The starting design is a 92-residue minibinder with four helices, set against a 2'-5' RNA ligase family protein from Bacteroidota.

Target sequence: MYFVAVLCPQELNKKVLQYKVWMKEQFGCTVAMKSPAHITLVPPFWLENESESKLLEHFHAFTSDMQEIQIQINGFGHFSKKVLYVNVEKNLALEELELQADTHFIAAFNKAIRKEDKEFHPHVTIATRDMSPSAFFKAWEQVSVQNLTFSFVTDTITLLKLSPGKWNVIAERNWVVKNED

Starting binder sequence: GEYDPADLEEMQGNLEEFRSLAKFALKNADSDKDRRRAARQLRDVNALLARAPRVRDKAAFEELRDDFNYFRRKHGMGNDDDRALLDDDDDQ

Modelled complex:
């Protein structure tokens, strides 16, 4: 199982990890602990292991005419009572990157990857799927009054692969750099 | 047919984890809408798990794989992709 994302830089990942650890220790939330801090571009999809070399070749073929993207982190948000996240400010360049990434990977893996019908809503998850409603309300009471801000620039997409209990980075691709060199 | 048994075993392991998450959701649902959604998730994952031991050829494997991928997109199960949960914001 694989997904494609923009990774958060190490400094932001350390800050996000503190919130994930807090959610684990206070409420037993462990799903978000499986991955480094990231913004999802192409949601998880499953391929046979023999297809990985084709996936890697196709991943490294990704390019874009877009410049590097400045991303602003600002506070916290939630989807219903089910997901708690660090908020990513609206970003048209990031929306375009997501569309280009979806288009690129669907072109080669249209049986495993389908066009997402839902609006792109970038976020950095700190708890999902194993957070009870009571845990959500307690957690939200604590984090909604906190100010987390962070700004970073990215020019790279990342491919992650699931092993038991952990998502591992298996490739990175700088979309600004052309393969011509 | 020709399919790798290790791929089927991996898919079964993922389905078992998804079943655990569906059971958590059902146990902790605090509305009828959430309870019905969790019950559907659990029913769907149990159906896929029941089919997995019956796979005997490549055609059956590919059908299960395609249904597994559909289940994951439909329910957003077993990963930190949260887009599927956006459809439930009218449950607020």
């Amino acid at each position: 199982m694989y997904f494609v994302a923009v990774l958060c830089p190490q400094e932001l990942n350390k800050k996000v990890l503190q919130y994930k650890v807090w959610m684990k220790e206070q409420f037993g939330c462990t799903v978000a602990m499986k991955s480094p801090a990231h913004i999802t571009l192409v949601p998880p999809f499953w391929l046979e292991n023999e297809s990985e070399s084709k996936l890697l070749e196709h991943f490294h073929a990704f390019t874009s005419d877009m410049q590097e993207i400045q991303i602003q982190i600002n506070g916290f948000g939630h989807f219903s009572k089910k997901v708690l996240y660090v908020n990513v400010e609206k970003n048209l360049a990031l929306e375009e990157l997501e569309l280009q990434a979806d288009t690129h990977f669907i072109a080669a893996f249209n049986k495993a990857i389908r066009k997402e019908d839902k609006e792109f809503h970038p976020h950095v998850t700190i708890a999902t799927r194993d957070m009870s409603p009571s845990a959500f309300f307690k957690a939200w009471e604590q984090v909604s009054v906190q100010n987390l801000t962070f700004s970073f620039v990215t020019d790279t997409i990342t491919l992650l692969k699931l092993s038991p209990g952990k998502w591992n980075v298996i490739a990175e691709r700088n979309w600004v750099v052309k393969n011509e060199d | 047919g020709e399919y790798d048994p290790a791929d089927l075993e991996e898919m079964q392991g993922n389905l078992e984890e998804f079943r655990s998450l569906a059971k958590f959701a059902l146990k902790n649902a605090d509305s009828d809408k959430d309870r019905r959604r969790a019950a559907r998730q659990l029913r769907d994952v149990n159906a896929l798990l029941a089919r997995a031991p019956r796979v005997r050829d490549k055609a059956a494997f590919e059908e299960l794989r395609d249904d597994f991928n559909y289940f994951r997109r439909k329910h957003g199960m077993g990963n930190d992709d949260d887009r599927a949960l956006l459809d439930d914001d009218d449950d607020q």

All structures and outcomes here are computed: each effect is judged from a predicted complex, with no laboratory measurement.

Binder helices 1 and 3 meet around target M1 and W46, with binder M11, F61 and F68 against the tryptophan. Helix 1 runs on past target K34 and R129 to S132, and helix 2 lies near target K82. An acidic loop after helix 3 reaches target H38, T125 and T128, and helix 4 rests by target F79. Each trial alters the parent, meaning the best design so far. Swaps always refer to binder residues.

Trial 1 is N14V/R83L. N14, in helix 1, touches target M1. R83, in helix 4, forms a salt bridge with target E98, hydrogen-bonds to the target's L41 backbone and lies against its P43 and E116. No effect on affinity is expected. V14 keeps the M1 contact and L83 turns to target F79 and H121, so nonpolar packing may offset the lost polar bonds.

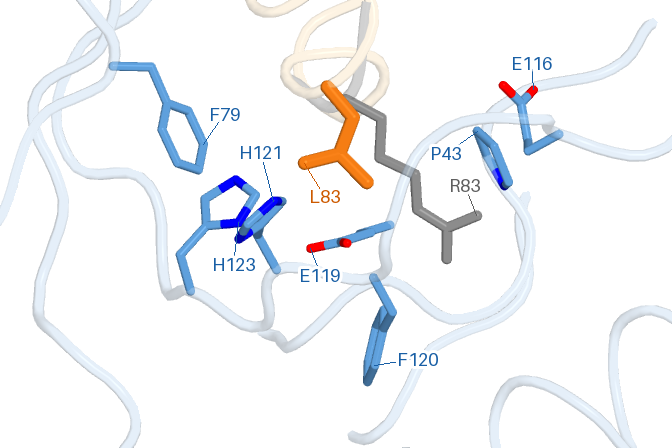
R83L near target P43, F79, E116 and H121, with the old side chain in gray, the new one in orange and target residues in blue. The close-ups each come from a single predicted structure, whose polar contacts are dashed; the description keeps to bonds found in a majority of the models.

Trial 2 is R65K/R83V. R65, in helix 3, rests on target W46 and pairs with target E48, while R83 bridges to target E98. The variant presumably binds on a par with the parent. K65 keeps both partners, as suits another long, positive side chain. V83 touches only target K82, suggesting that the arginine's bonds are dispensable.

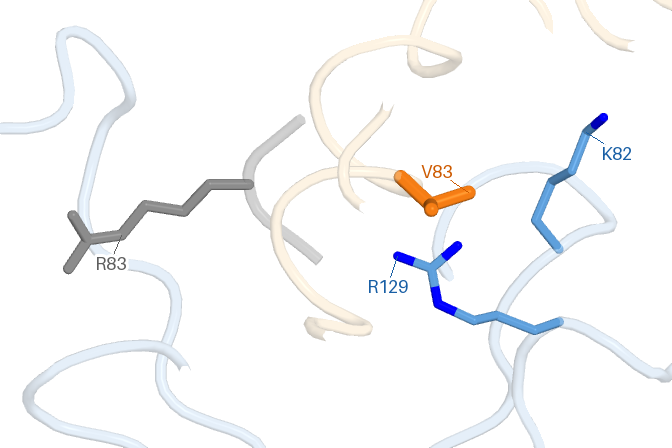
R83V with target K82 and R129, the old binder laid onto the new pose.

Trial 3 is E17I/D80Q. E17, in helix 1, forms a salt bridge with target K34, and D80, in the acidic loop, hydrogen-bonds to target H38. Affinity is estimated to be far lower than the parent's. The variant has no reliable pose from which to read contacts. Removing acids that face a lysine and a histidine may weaken the anchoring, but the loss cannot be assigned to either swap.

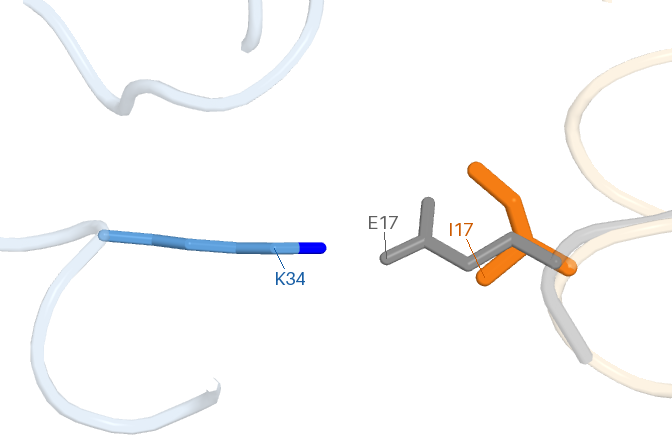
E17I beside target K34, the variant laid onto the earlier design's pose.

Trial 4 is Q41E/N79G. Q41, in helix 2, has no consistent target contact, and the backbone of loop residue N79 hydrogen-bonds to target R129. The predicted effect on affinity is beneficial, and this variant becomes the parent. E41 also lacks a consistent partner and G79 only grazes target W167, while binder N69 gains packing against target W46 and A112. Glycine may let the loop settle, or the added acid may suit the basic surface nearby; the contacts do not decide between them.

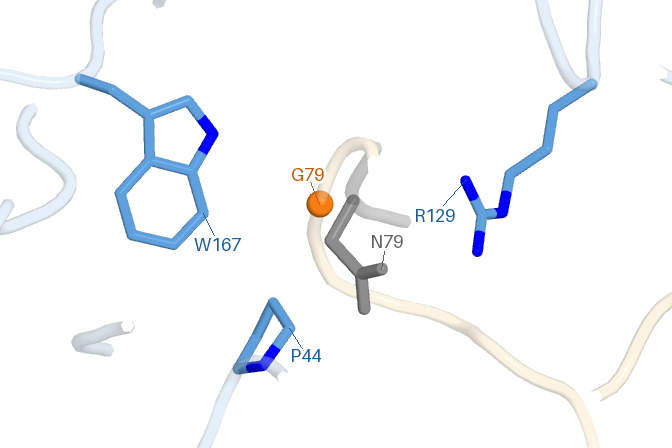
N79G among target P44, R129 and W167.

Trial 5 is R65G/R73Y, both in helix 3. R65 contacts target W46 and E48. R73 hydrogen-bonds to the target's A112 backbone and lies against its like-charged R114. The pair presumably leaves binding level with the parent's. G65 scarcely reaches W46, and Y73 rests on R114. Binder K58 now pairs with target E48, perhaps standing in for R65.

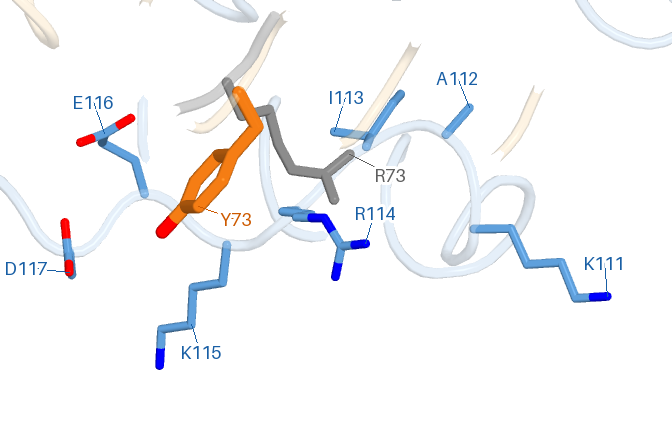
R73Y beside target A112, R114 and E116.

Trial 6 is R72I. R72, in helix 3, lies against target M1, P44 and F45 and hydrogen-bonds to the P44 backbone. Estimated affinity is higher than the parent's, so R72I is carried forward with Q41E/N79G. I72 keeps the M1 and P44 contacts without the hydrogen bond. A compact hydrocarbon side chain probably suits this nonpolar patch better than a flexible, charged one that is costly to withdraw from water.

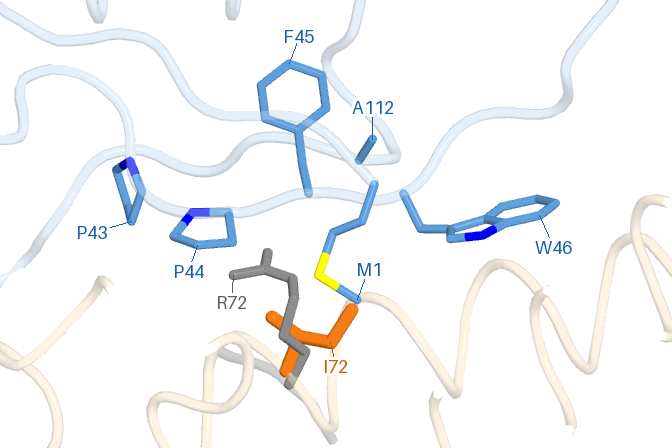
R72I among target M1, P44, F45 and W46.

Trial 7 is N28G/D80K. N28, in helix 1, touches target S132, and D80 contacts target H38 and hydrogen-bonds to target S35. The expected effect on affinity is negligible. G28 brushes target P133, and K80 moves to target P43. Since position 80 tolerates a charge reversal here, E17I becomes the likelier cause of the loss in trial 3, although it is not tested alone.

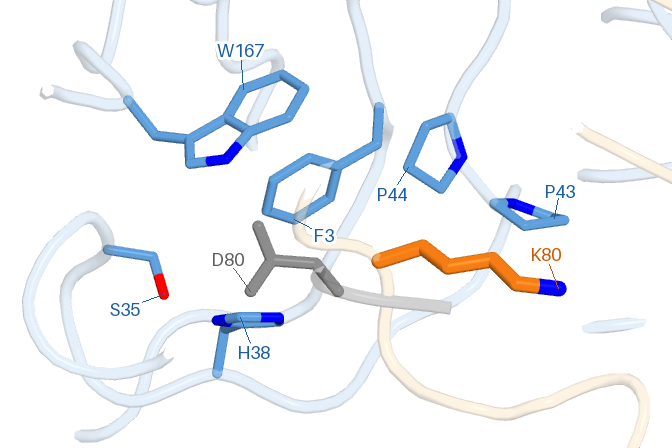
D80K near target S35, H38 and P43.

Trial 8 is R73E, replacing the arginine that contacts target A112 and R114. In the model, it binds about as well as the parent. E73 lies against target E116, apparently trading one like-charged neighbor for another in a stretch that carries both charges.

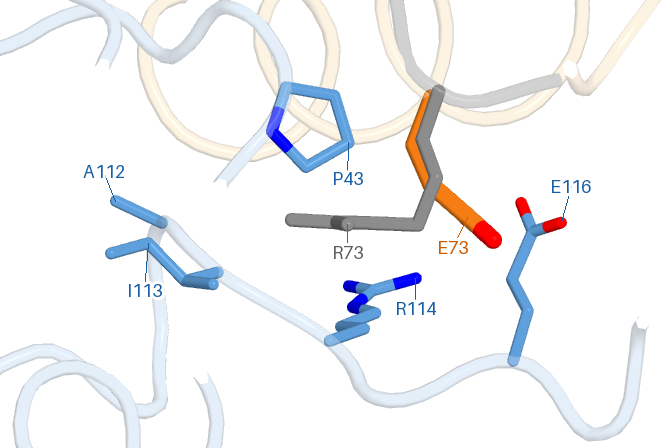
R73E with target A112, R114 and E116.

Trial 9 is F18M/I72L. F18, in helix 1, touches target M1, and I72 touches target M1 and P44. The estimated affinity stays close to the parent's. Both new residues contact M1, and L72 reaches target F45 in place of P44. Nonpolar character seems to matter more here than exact shape.

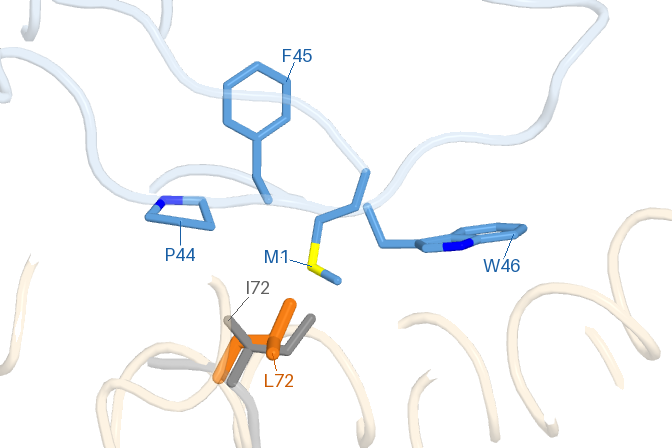
I72L against target M1, P44 and F45.

Trial 10 is M77Y/L86Y. Loop residue M77 rests on target R129, and L86, in helix 4, on target F79 and H121. No change in affinity is predicted. The tyrosines keep these partners, and Y77 adds a hydrogen bond to R129. Both sites appear to have room for a ring without rewarding it.

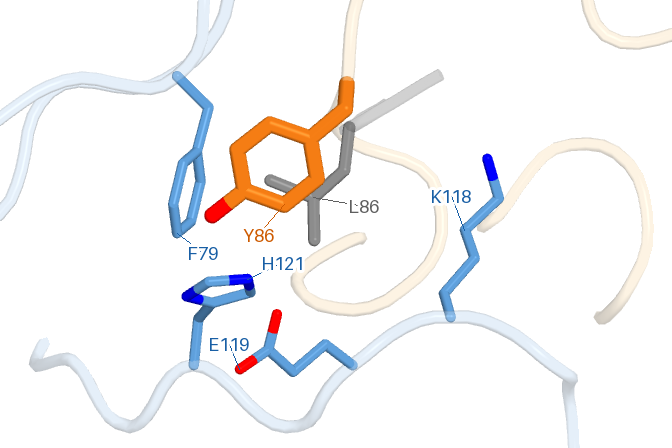
L86Y beside target F79 and H121.

Trial 11 is D30Y/R73D. D30, in the loop after helix 1, pairs with target K81 and touches target P133, while R73 contacts target A112 and R114. Binding is presumably comparable to the parent's. Y30 hydrogen-bonds to target S80 and lies against target K81, K82 and P133, which may compensate for the lost salt bridge. D73, like E73 before it, sits near the acidic target E116.

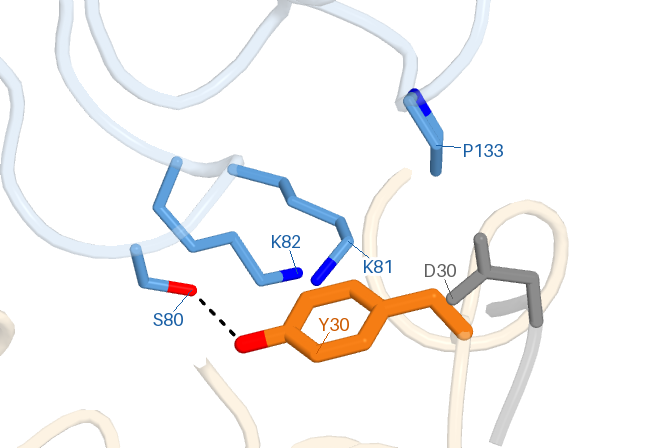
D30Y among target S80, K81, K82 and P133.

Trial 12 is D30H, again replacing the aspartate that contacts target K81 and P133. Affinity is estimated to remain near the parent's. H30 keeps only P133, and binder D34 also loses its salt bridge to K81. Pairing with this lysine therefore seems to contribute little.

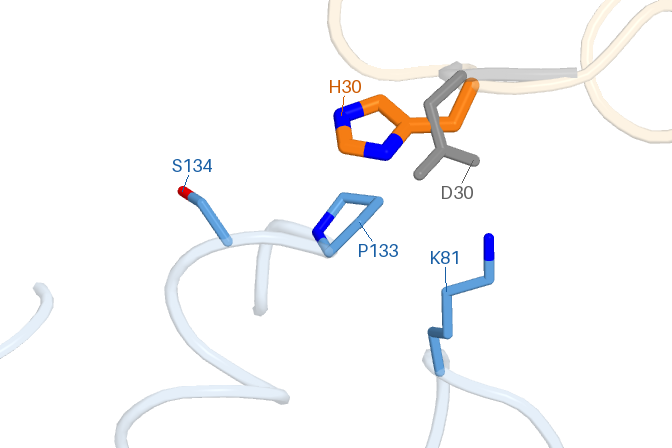
D30H near target K81 and P133.

Trial 13 is F24I/D82N. F24, in helix 1, covers target D130, M131 and S132. Loop residue D82 hydrogen-bonds to target T125 and T128 and touches target F79 and V83. The computed effect on affinity is neutral. I24 retains only D130, and N82 lies against target F79 and H123 without the threonine bonds. The contacts do not explain why these losses are tolerated.

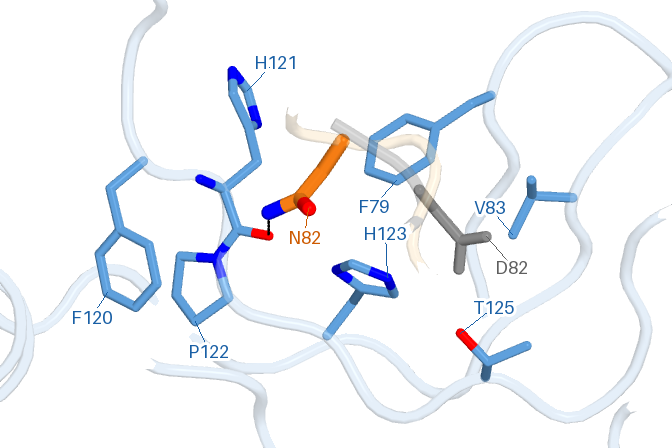
D82N with target F79, V83, H123 and T125.

Trial 14 is G78M, at a loop glycine whose backbone hydrogen-bonds to target W167. The swap presumably makes the binder neither better nor worse. M78 lies against the tryptophan instead, perhaps an even exchange of a hydrogen bond for nonpolar contact.

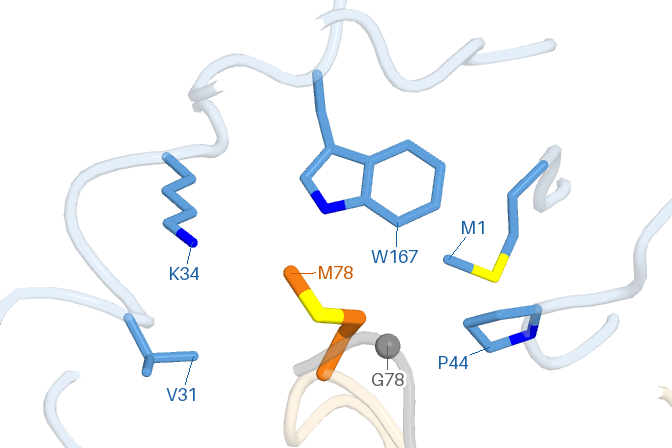
G78M near target M1, P44 and W167.

Trial 15 is A84Y. A84, in helix 4, makes only glancing contact with target K118. Its estimated affinity is similar to the parent's. Y84 reaches target E116, but binder L86 loses contact with target F79, so the added bulk may simply redistribute the packing.

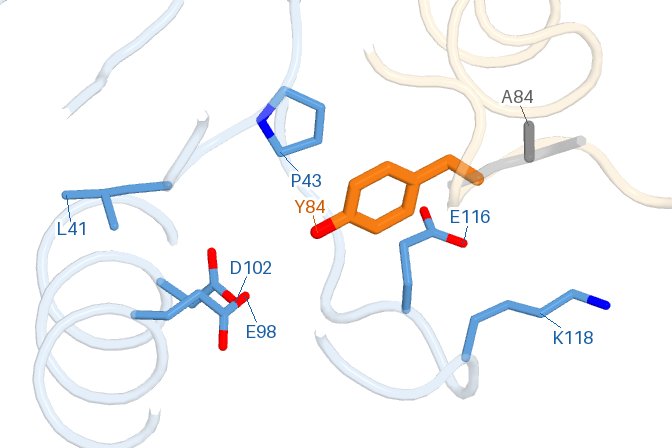
A84Y near target E116 and K118.

Trial 16 is F18M alone, at the phenylalanine touching target M1. No shift in affinity is expected. M18 keeps that contact, which suggests, as in trial 9, that an aromatic ring is unnecessary.

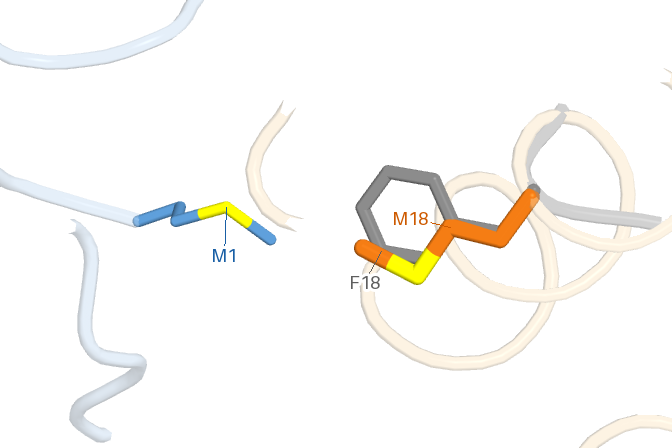
F18M beside target M1.

Trial 17 is R83H/L86V. R83 contacts target L41, E98 and E116, and L86 rests on target F79 and H121. The variant is modelled as matching the parent in binding. H83 lies against target F79 and K118, with a backbone hydrogen bond to the latter, while V86 has no lasting contact. Helix 4 appears to accept several arrangements.

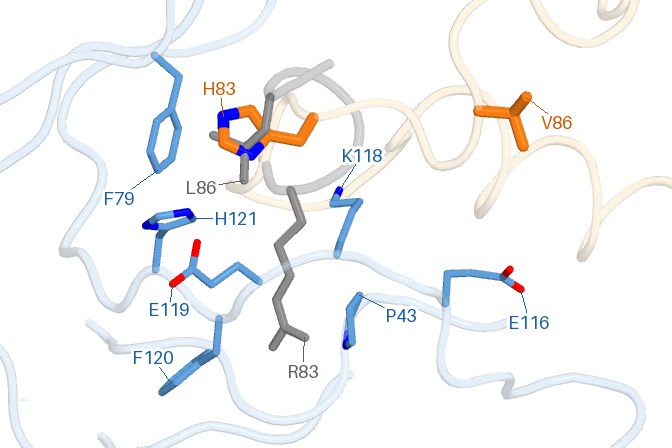
R83H/L86V near target F79, E116, K118 and H121.

Trial 18 is N14I, at the asparagine touching target M1. Affinity is estimated to be much like the parent's. I14 contacts target M1 and L162, but binder F68 loses its own M1 contact, possibly cancelling any gain.

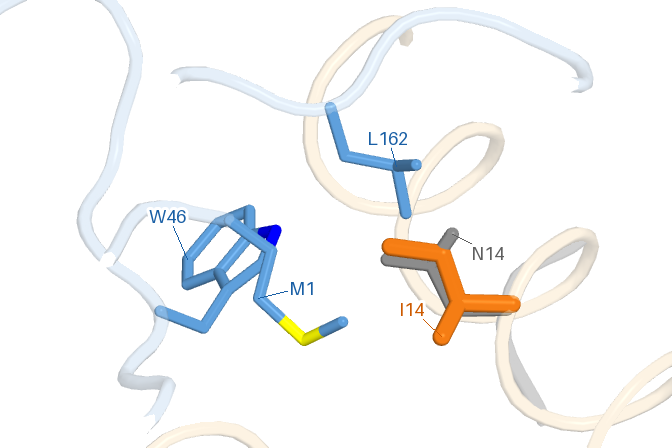
N14I with target M1, W46 and L162.

The best design is the trial 6 variant, Q41E/N79G/R72I. It has a confidently modelled interface and is predicted to bind better than the start. In this complex, binder E41 does form a salt bridge with target R129.

Final binder sequence: GEYDPADLEEMQGNLEEFRSLAKFALKNADSDKDRRRAARELRDVNALLARAPRVRDKAAFEELRDDFNYFIRKHGMGGDDDRALLDDDDDQ

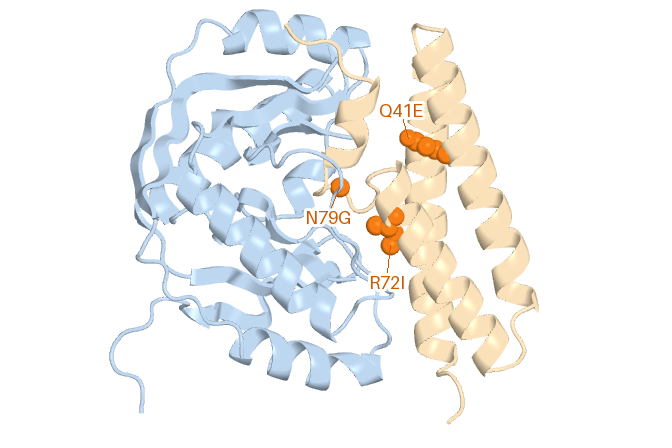
The whole final complex, with the target in pale blue, the binder in pale orange and the side chains that differ from the start as orange spheres.

The predictions favor a binder that covers the target's M1, P44 and W46 with nonpolar side chains. The clearest preference is at binder position 72, where isoleucine improves on arginine and leucine appears to serve equally. Binder M11, F61 and F68 pack around target W46, though their importance is untested, and position 18 accepts phenylalanine or methionine. Glutamate at 41 and glycine at 79 are favored as a pair. An acid at 17, facing target K34, is prudent to keep, and E17I/D80Q is the combination to avoid.

Binder positions 14, 30, 73 and 83 accept varied chemistry. Added bulk at 77, 78, 84 or 86 brings no predicted gain, so a new contact alone is a poor sign of improvement against this target.